# Engineering a Nanobody Against an IrrE N-terminal-like Domain

The target is the IrrE N-terminal-like domain-containing protein of *Nonomuraea maritima*.

Target sequence: MRVPPSVAAALNAVPPPHPFDLDLYLSLVQDARGRRILIHDLPRAAVAAVCGAWIPWEGVDHVFIDPAADGLHRDHIIAHEIGHMFLDTTAGRNSGIDTTSLRLLLATVGAPPTVAVAARSGTDAHERDVELFALLTVTGQAPPRQSSRIDRVFSALDYP

Starting nanobody, numbered sequentially rather than by an antibody scheme: EVQLVESGGGLVQAGGSLRLSCAASGFTSSSYTNTWYRQAPGKEREWVAAILSSGRLYYADSVKGRFTISRDNSKNTVYLQMNSLKPEDTAVYYCNVFIKTSDGGFERYWGQGTQVTVSS

The predicted pose of the binder on its target:
């Protein structure tokens, strides 16, 4: 299998149900991590910047999702944020989110703005691994071995 | 108040069968998922089977073809039929219910567990 070892390990930690069911999968992830997951709508001001975000705070995994996302698109965005939970030791910080949007999300969950300054950002390669994790979680199939073009196809399918 | 009571555990020889029951009370929602988990001595708790509110069934690979989950809504009871039992199925079996909450999370309720012991 040509799946990166880190992605394979994350998938094996909590094997997704097949066919995929989001609510069952979230319950299994919560048991494996010992932390509650709460799903929030992204504030309107942040939707232009990101489709989803994950903020761990006070023992809770807060996941923010574009409220316009539905069906498989919503499932994929949520799986992407869960990918950060397994692939990032420092919370990946949803690479590409601007400081203003991040502070808005922190305020939404009652987290102090100083948490944003301590955050670390992921790399482009790391974000690609998280996207692959999300795809395999929702579809149960490895993508064909392709270059950067397959990654652009996944991104186009996952964002409105 | 939500209560879950497991029963039907016991000692059985390898190759044998047991049927676990989970009687639920205190629910006002008709839209919930039942799951079974198990925990063997010295091991992490593992998911075994689920029946969704839609009636769709899921099984862990280790039990597929041997275990069957079912639900009797008139008795508010979930069952786990365990056939072709192996010594590695020895564990405390826990019933779980989860209900999606309006804040995007889940309320989860656990039973006290019932011991299943499979001797060789």
């Amino acid at each position: 299998m040509r799946v990166p070892p880190s992605v394979a390990a994350a998938l094996n930690a909590v094997p997704p149900p097949h066919p995929f069911d989001l609510d069952l999968y979230l319950s299994l992830v919560q048991d494996a991590r010992g932390r509650r997951i709460l799903i929030h709508d992204l504030p309107r001001a942040a939707v232009a910047a990101v489709c989803g975000a994950w903020i761990p705070w006070e023992g809770v995994d807060h996941v923010f999702i574009d409220p316009a996302a539905d069906g498989l698109h919503r499932d994929h965005i949520i799986a992407h944020e869960i990918g950060h939970m397994f692939l990032d030791t420092t919370a990946g910080r949803n690479s590409g989110i601007d400081t203003t949007s991040l502070r808005l999300l922190l305020a939404t969950v009652g987290a102090p703005p100083t948490v944003a300054v301590a955050a670390r950002s992921g790399t482009d390669a790391h974000e690609r691994d998280v996207e692959l994790f999300a795809l395999l979680t929702v579809t149960g199939q490895a993508p064909p071995r392709q270059s950067s073009r397959i990654d652009r196809v996944f991104s186009a399918l996952d964002y409105p | 108040e939500v209560q879950l009571v497991e029963s039907g555990g016991g000692l059985v020889q390898a190759g044998g069968s047991l049927r676990l029951s989970c009687a639920a009370s205190g629910f006002t929602s008709s839209s919930y998922t039942n799951t079974w988990y198990r925990q063997a001595p010295g091991k992490e708790r593992e998911w075994v089977a689920a029946i969704l509110s839609s009636g769709r069934l899921y099984y862990a690979d280790s039990v597929k073809g041997r275990f069957t989950i079912s639900r009797d809504n008139s008795k508010n009871t979930v069952y786990l039929q365990m056939n072709s039992l192996k010594p590695e199925d020895t564990a405390v079996y826990y019933c779980n219910v989860f209900i999606k909450t309006s804040d995007g999370g889940f309320e989860r309720y656990w039973g006290q567990g019932t011991q299943v012991t499979v001797s060789s």

All structures and effects on binding described here are computed predictions, not laboratory measurements.

## Trial 1: T35I

The change T35I, in CDR1 of the binder, ranks worse than the starting sequence. Thr35 only grazes target Leu24, and the isoleucine variant cannot be placed reliably on the target. So light a contact does not explain the loss.

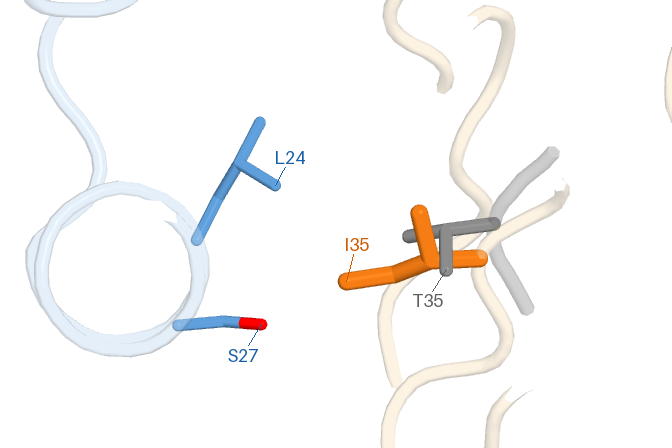
T35I beside target Leu24 and Ser27, with the old side chain in gray, the new one in orange and target residues in blue. These views use one predicted model apiece and draw its polar contacts as dashes; the text follows the consensus of the predictions, so the two can differ.

## Trial 2: D103I

D103I, in CDR3, is predicted to destabilize the complex greatly. Asp103 forms a salt bridge with target Arg36, which isoleucine cannot replace, and no dependable binding mode emerges. A hydrophobic side chain may be ill suited beside this charged loop residue.

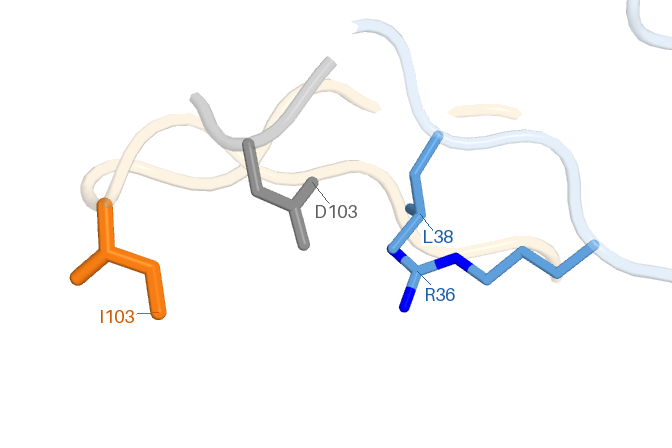
D103I, overlaid on the parent's pose, near target Arg36 and Leu38.

## Trial 3: D103Y

D103Y gives a much poorer predicted binder, whose position on the target is uncertain. Tyrosine can form hydrogen bonds, but its bulky, neutral ring appears to be no substitute for the compact carboxylate facing target Arg36.

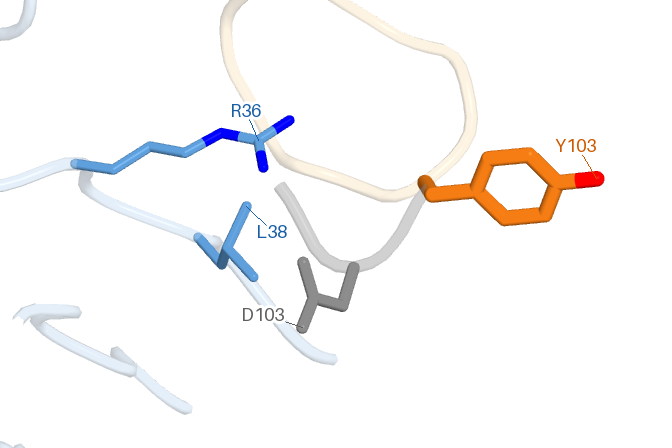
D103Y with target Arg36 and Leu38.

## Trial 4: F98Y and G105Y

Together, the CDR3 changes F98Y and G105Y rank far worse. Phe98 rests against target helix residues Asp23, Leu24 and Ser27, while binder Gly105 skims target Arg36, Ile37 and Leu38. Added bulk could crowd either site, but the variant has no trustworthy pose, and neither change is tested alone.

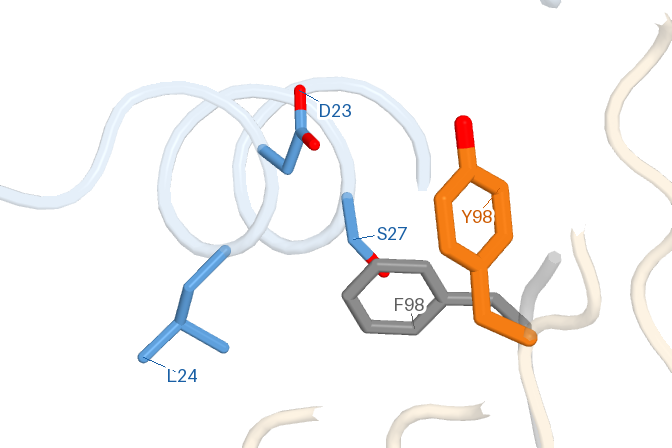
F98Y, overlaid on the parent's pose, against target Asp23, Leu24 and Ser27.

## Trial 5: R108A

R108A is predicted to be strongly deleterious. Arg108, in CDR3, donates a hydrogen bond to the backbone of target Ser27. With alanine the model finds no convincing complex, suggesting that this position needs a longer, polar side chain.

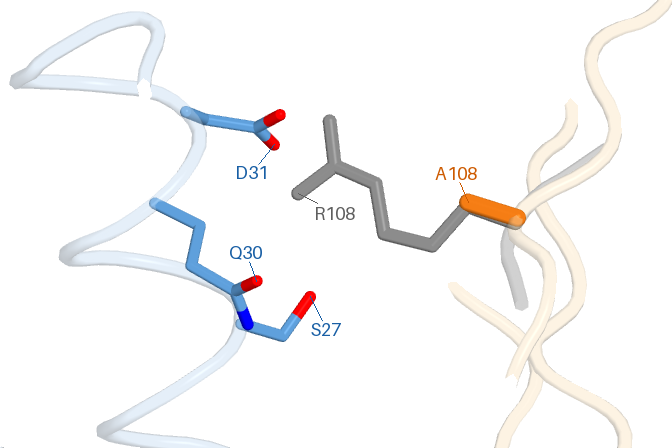
R108A, overlaid on the parent's pose, near target Ser27, Gln30 and Asp31.

## Trial 6: D103R

With D103R, the modelled interaction gets much weaker. The salt bridge to target Arg36 gives way to a likely repulsion between positive charges, although the variant's pose is too uncertain to show it. The starting nanobody remains the parent sequence.

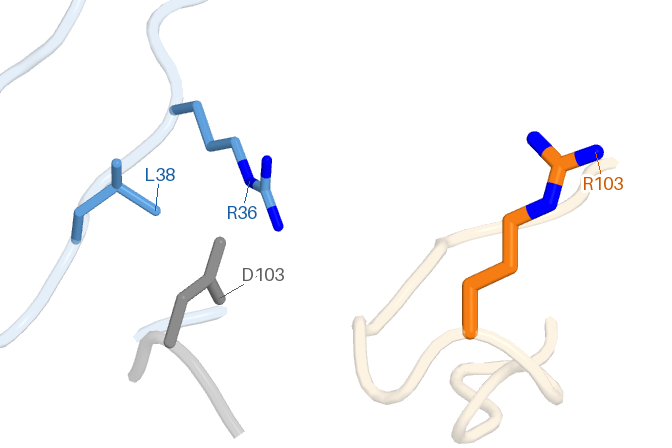
D103R, overlaid on the parent's pose, beside target Arg36 and Leu38.

## Trial 7: L52K and Y58F

The CDR2 changes L52K and Y58F are predicted to stabilize the complex, and both enter the parent sequence. Leu52 merely lies against target Asp21, whereas lysine keeps that contact and adds a salt bridge. Phe58 lacks tyrosine's hydrogen bond to the backbone of target Pro19, but still covers target Pro17, His18, Pro19 and Leu24 and now reaches Asp21.

Elsewhere, binder Arg56 gains a salt bridge to target Asp21, while binder Arg45 loses one to target Asp31. Better charge pairing around Asp21 is a plausible explanation, though the two changes cannot be credited separately.

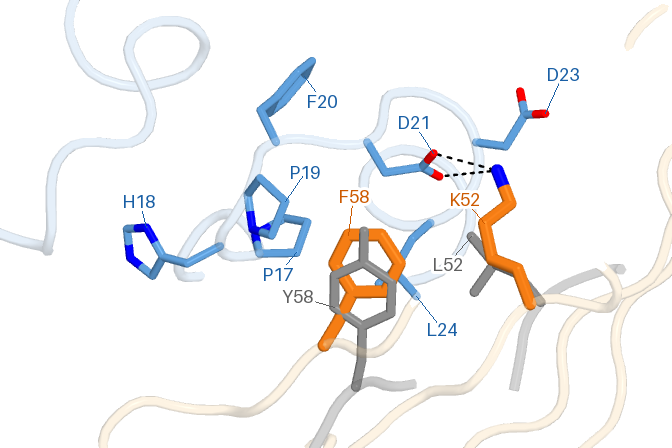
L52K and Y58F with target Pro17 through Asp21, Asp23 and Leu24.

## Trial 8: E107D

E107D ranks better and is carried forward. Glu107, in CDR3, has no persistent target contact, but the shorter aspartate forms a salt bridge with target Arg36, which also gains a hydrogen bond from binder Thr101. These gains apparently outweigh the loss of binder Tyr37's hydrogen bond to target Asp31 and binder Arg56's bridge to target Asp21. Since the charge is unchanged, its placement is probably what matters.

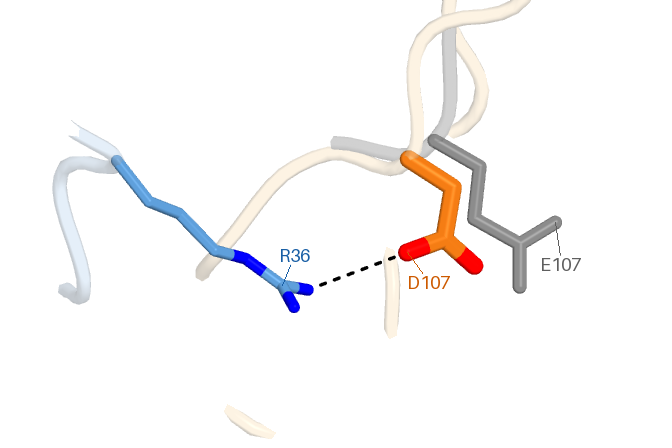
E107D beside target Arg36.

## Trial 9: D103N

D103N is predicted to be neutral, and the parent sequence keeps Asp103. Asparagine gives up the salt bridge to target Arg36 and only brushes target Leu38 and Ile39. Binder Thr101 also loses its bond to Arg36, and binder Tyr37 its packing against target Asp31.

The bridge is therefore dispensable here. Asparagine may be tolerated because it is small and polar, unlike the earlier replacements, or because binder Asp107 now also holds Arg36.

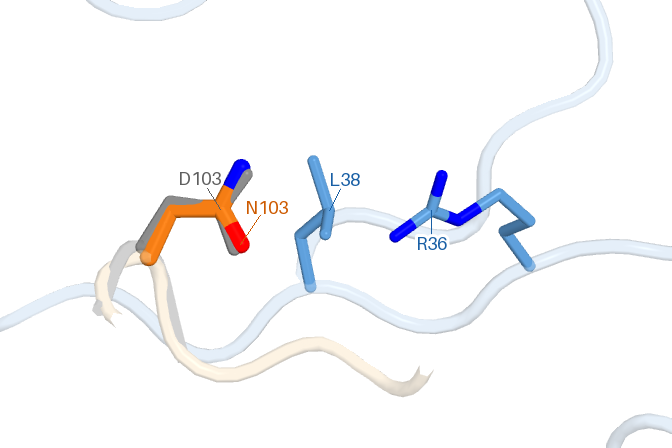
D103N near target Arg36 and Leu38.

## Trial 10: R108Q

R108Q makes the modelled interaction stronger and joins the parent sequence. By this stage, Arg108 lies against target Asp31 and forms a salt bridge with it. Glutamine keeps the packing and offers a hydrogen bond instead, so polarity and reach seem to matter more than charge.

The gain may also arise elsewhere. Binder Tyr37 and Trp47 form hydrogen bonds to target Asp31 and the Pro15 backbone, respectively, and binder Arg56 regains its bridge to target Asp21. In exchange, binder Tyr37, Phe58 and Phe98 lose their respective contacts with target Leu28, Pro19 and Asp23.

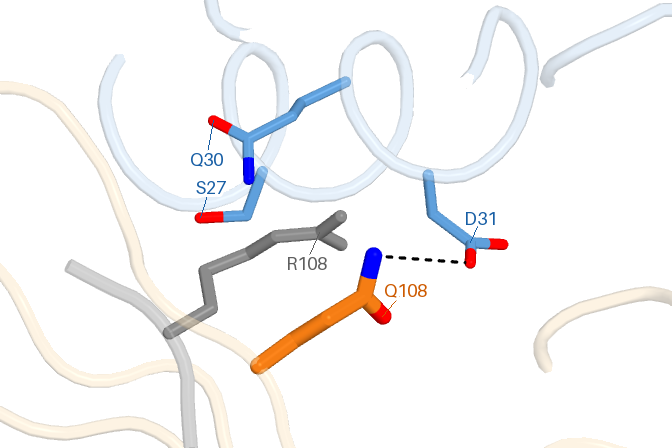
R108Q with target Ser27, Gln30 and Asp31.

## Trial 11: F58L and T101G

Combining F58L with T101G yields a poorer predicted binder. Leu58 still meets target Asp21 and Leu24 but trades Pro17 for Pro19, while Gly101 loses threonine's hydrogen bond to target Arg36. In the binder's framework, Tyr37 shifts from target Asp31 to Ser27 and Leu28, and Trp47 loses its bond to target Pro15 while gaining contact with Leu24. Either change could be responsible.

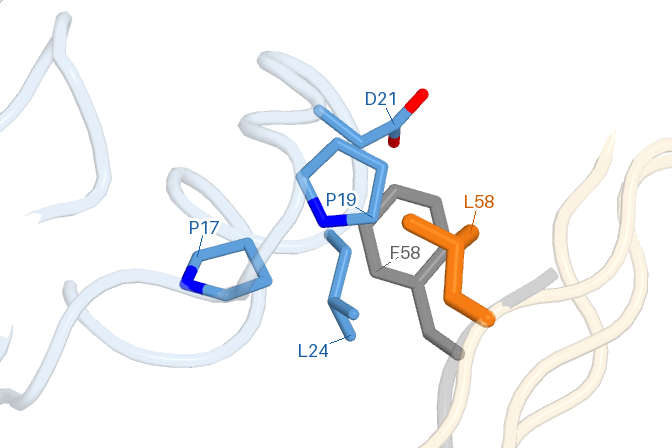
F58L among target Pro17, Pro19, Asp21 and Leu24.

## Trial 12: F58M

F58M alone is predicted to destabilize the complex. Methionine retains target Asp21 and Leu24 but loses Pro17, and binder Tyr37 and Trp47 rearrange just as in trial 11. The repeated pattern suggests that a flat aromatic ring against proline helps seat the neighboring framework.

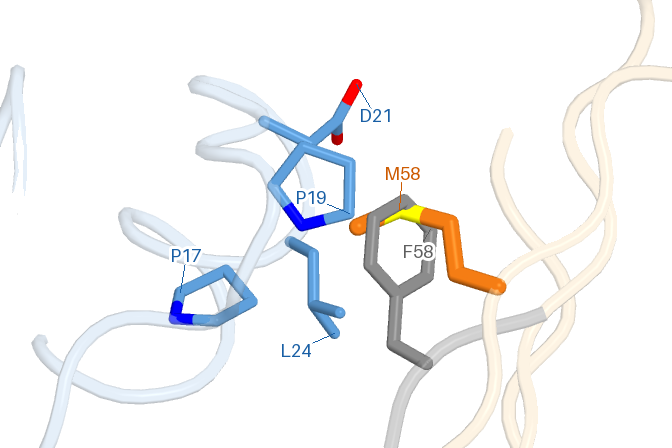
F58M among target Pro17, Pro19, Asp21 and Leu24.

## Trial 13: K52E and D107E

K52E with D107E ranks far worse. In the parent sequence, Lys52 and Asp107 form salt bridges with target Asp21 and Arg36, respectively; the variant has no reliable placement. Glu52 probably repels Asp21, and Glu107 undoes the favorable change of trial 8, so both may contribute.

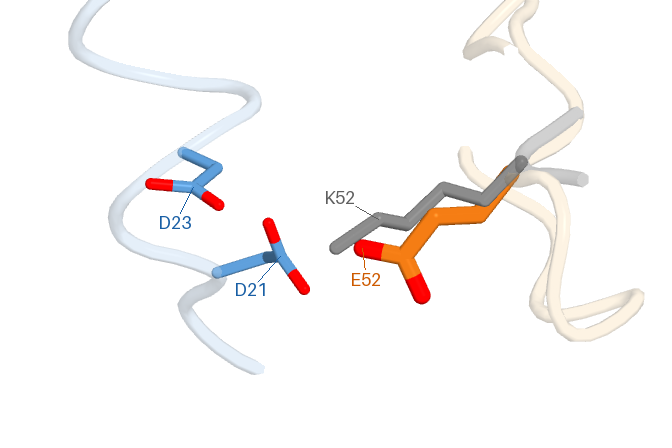
K52E, overlaid on the parent's pose, near target Asp21 and Asp23.

## Trial 14: F98V and F106G

The pair F98V and F106G is predicted to be highly deleterious. Phe98 contacts target Ser27 and Asp31, whereas valine reaches only Ser27. Binder Phe106 lies against target Asp23 and Ser27 and bonds through its own backbone to target Gln30 and Arg36; glycine keeps only faint contact with the latter two.

Binder Tyr37 and Gln108 also lose their hydrogen bonds to target Asp31. New contacts, from Tyr37 to target Leu28 and binder Lys52 to target Asp23, do not compensate. Removing both rings probably leaves the helix poorly covered.

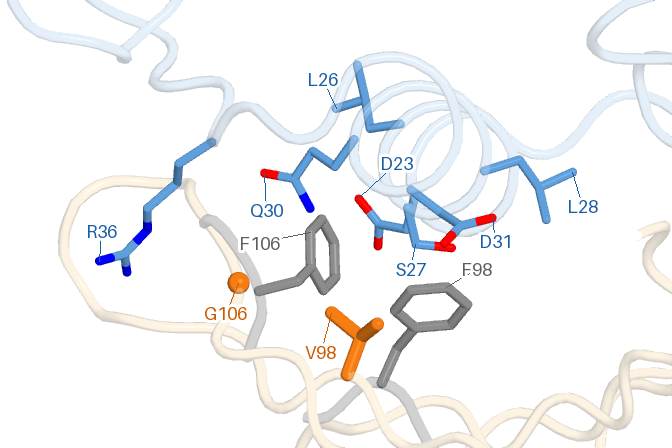
F98V and F106G with target residues including Asp23, Ser27, Gln30, Asp31 and Arg36.

## Trial 15: K52G and F58Y

With K52G and F58Y, the modelled interaction gets far weaker. Gly52 scarcely reaches target Asp21, which loses its salt bridges to both binder Lys52 and Arg56. Binder Tyr37 also loses its hydrogen bond to target Asp31. Tyr58 recovers contact with target His18 and Pro19, including the backbone hydrogen bond, so removing lysine is the likelier cause, although it is not isolated.

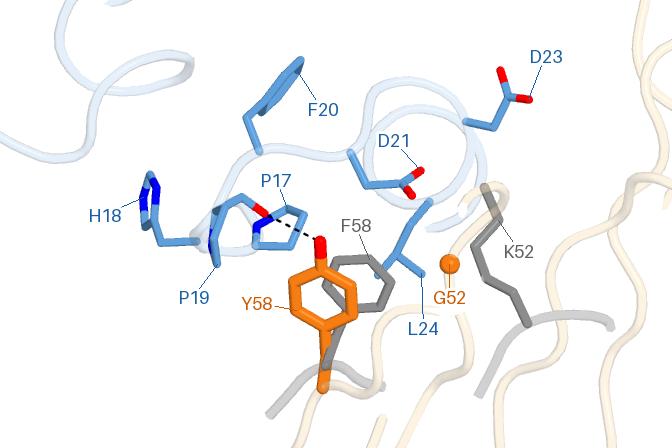
K52G and F58Y with target Pro17 through Asp21, Asp23 and Leu24.

## The resulting design

The best design, from trial 10, carries L52K, Y58F, E107D and R108Q and ranks far better than the start, with a confidently predicted interface.

Final sequence: EVQLVESGGGLVQAGGSLRLSCAASGFTSSSYTNTWYRQAPGKEREWVAAIKSSGRLFYADSVKGRFTISRDNSKNTVYLQMNSLKPEDTAVYYCNVFIKTSDGGFDQYWGQGTQVTVSS

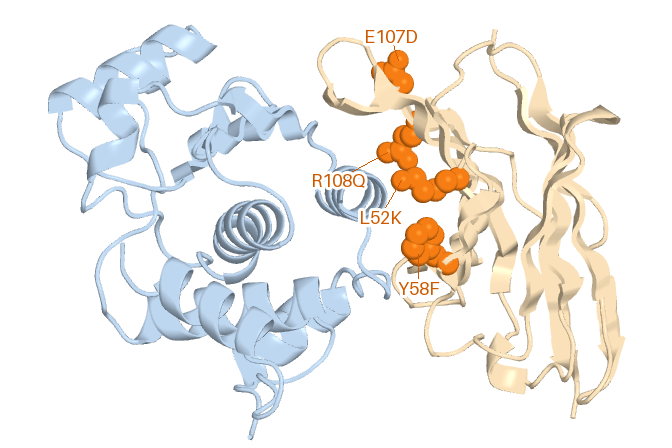
The final complex, with the target in pale blue, the binder in pale orange and the changed side chains as orange spheres.

## What the target wants from a binder

The predictions favor complementary charges: binder Lys52 and Arg56 at target Asp21, binder Lys100 at target Asp23, and binder Asp107, supported by Thr101 and Asp103, at target Arg36. Target Asp31 is met by binder Gln108 and the framework residues Tyr37, Arg45 and Trp110.

They also favor aromatic packing, with binder Trp47 and Phe58 against the target's proline-rich loop, and binder Phe98 and Phe106 along its helix.

They disfavor isoleucine at binder position 35, flexible nonaromatic residues at 58, hydrophobic, bulky or positive residues at 103, and alanine at 108. Paired changes argue, less directly, against losing the positive charge at 52, adding bulk at 98 and 105, or removing the rings at 98 and 106.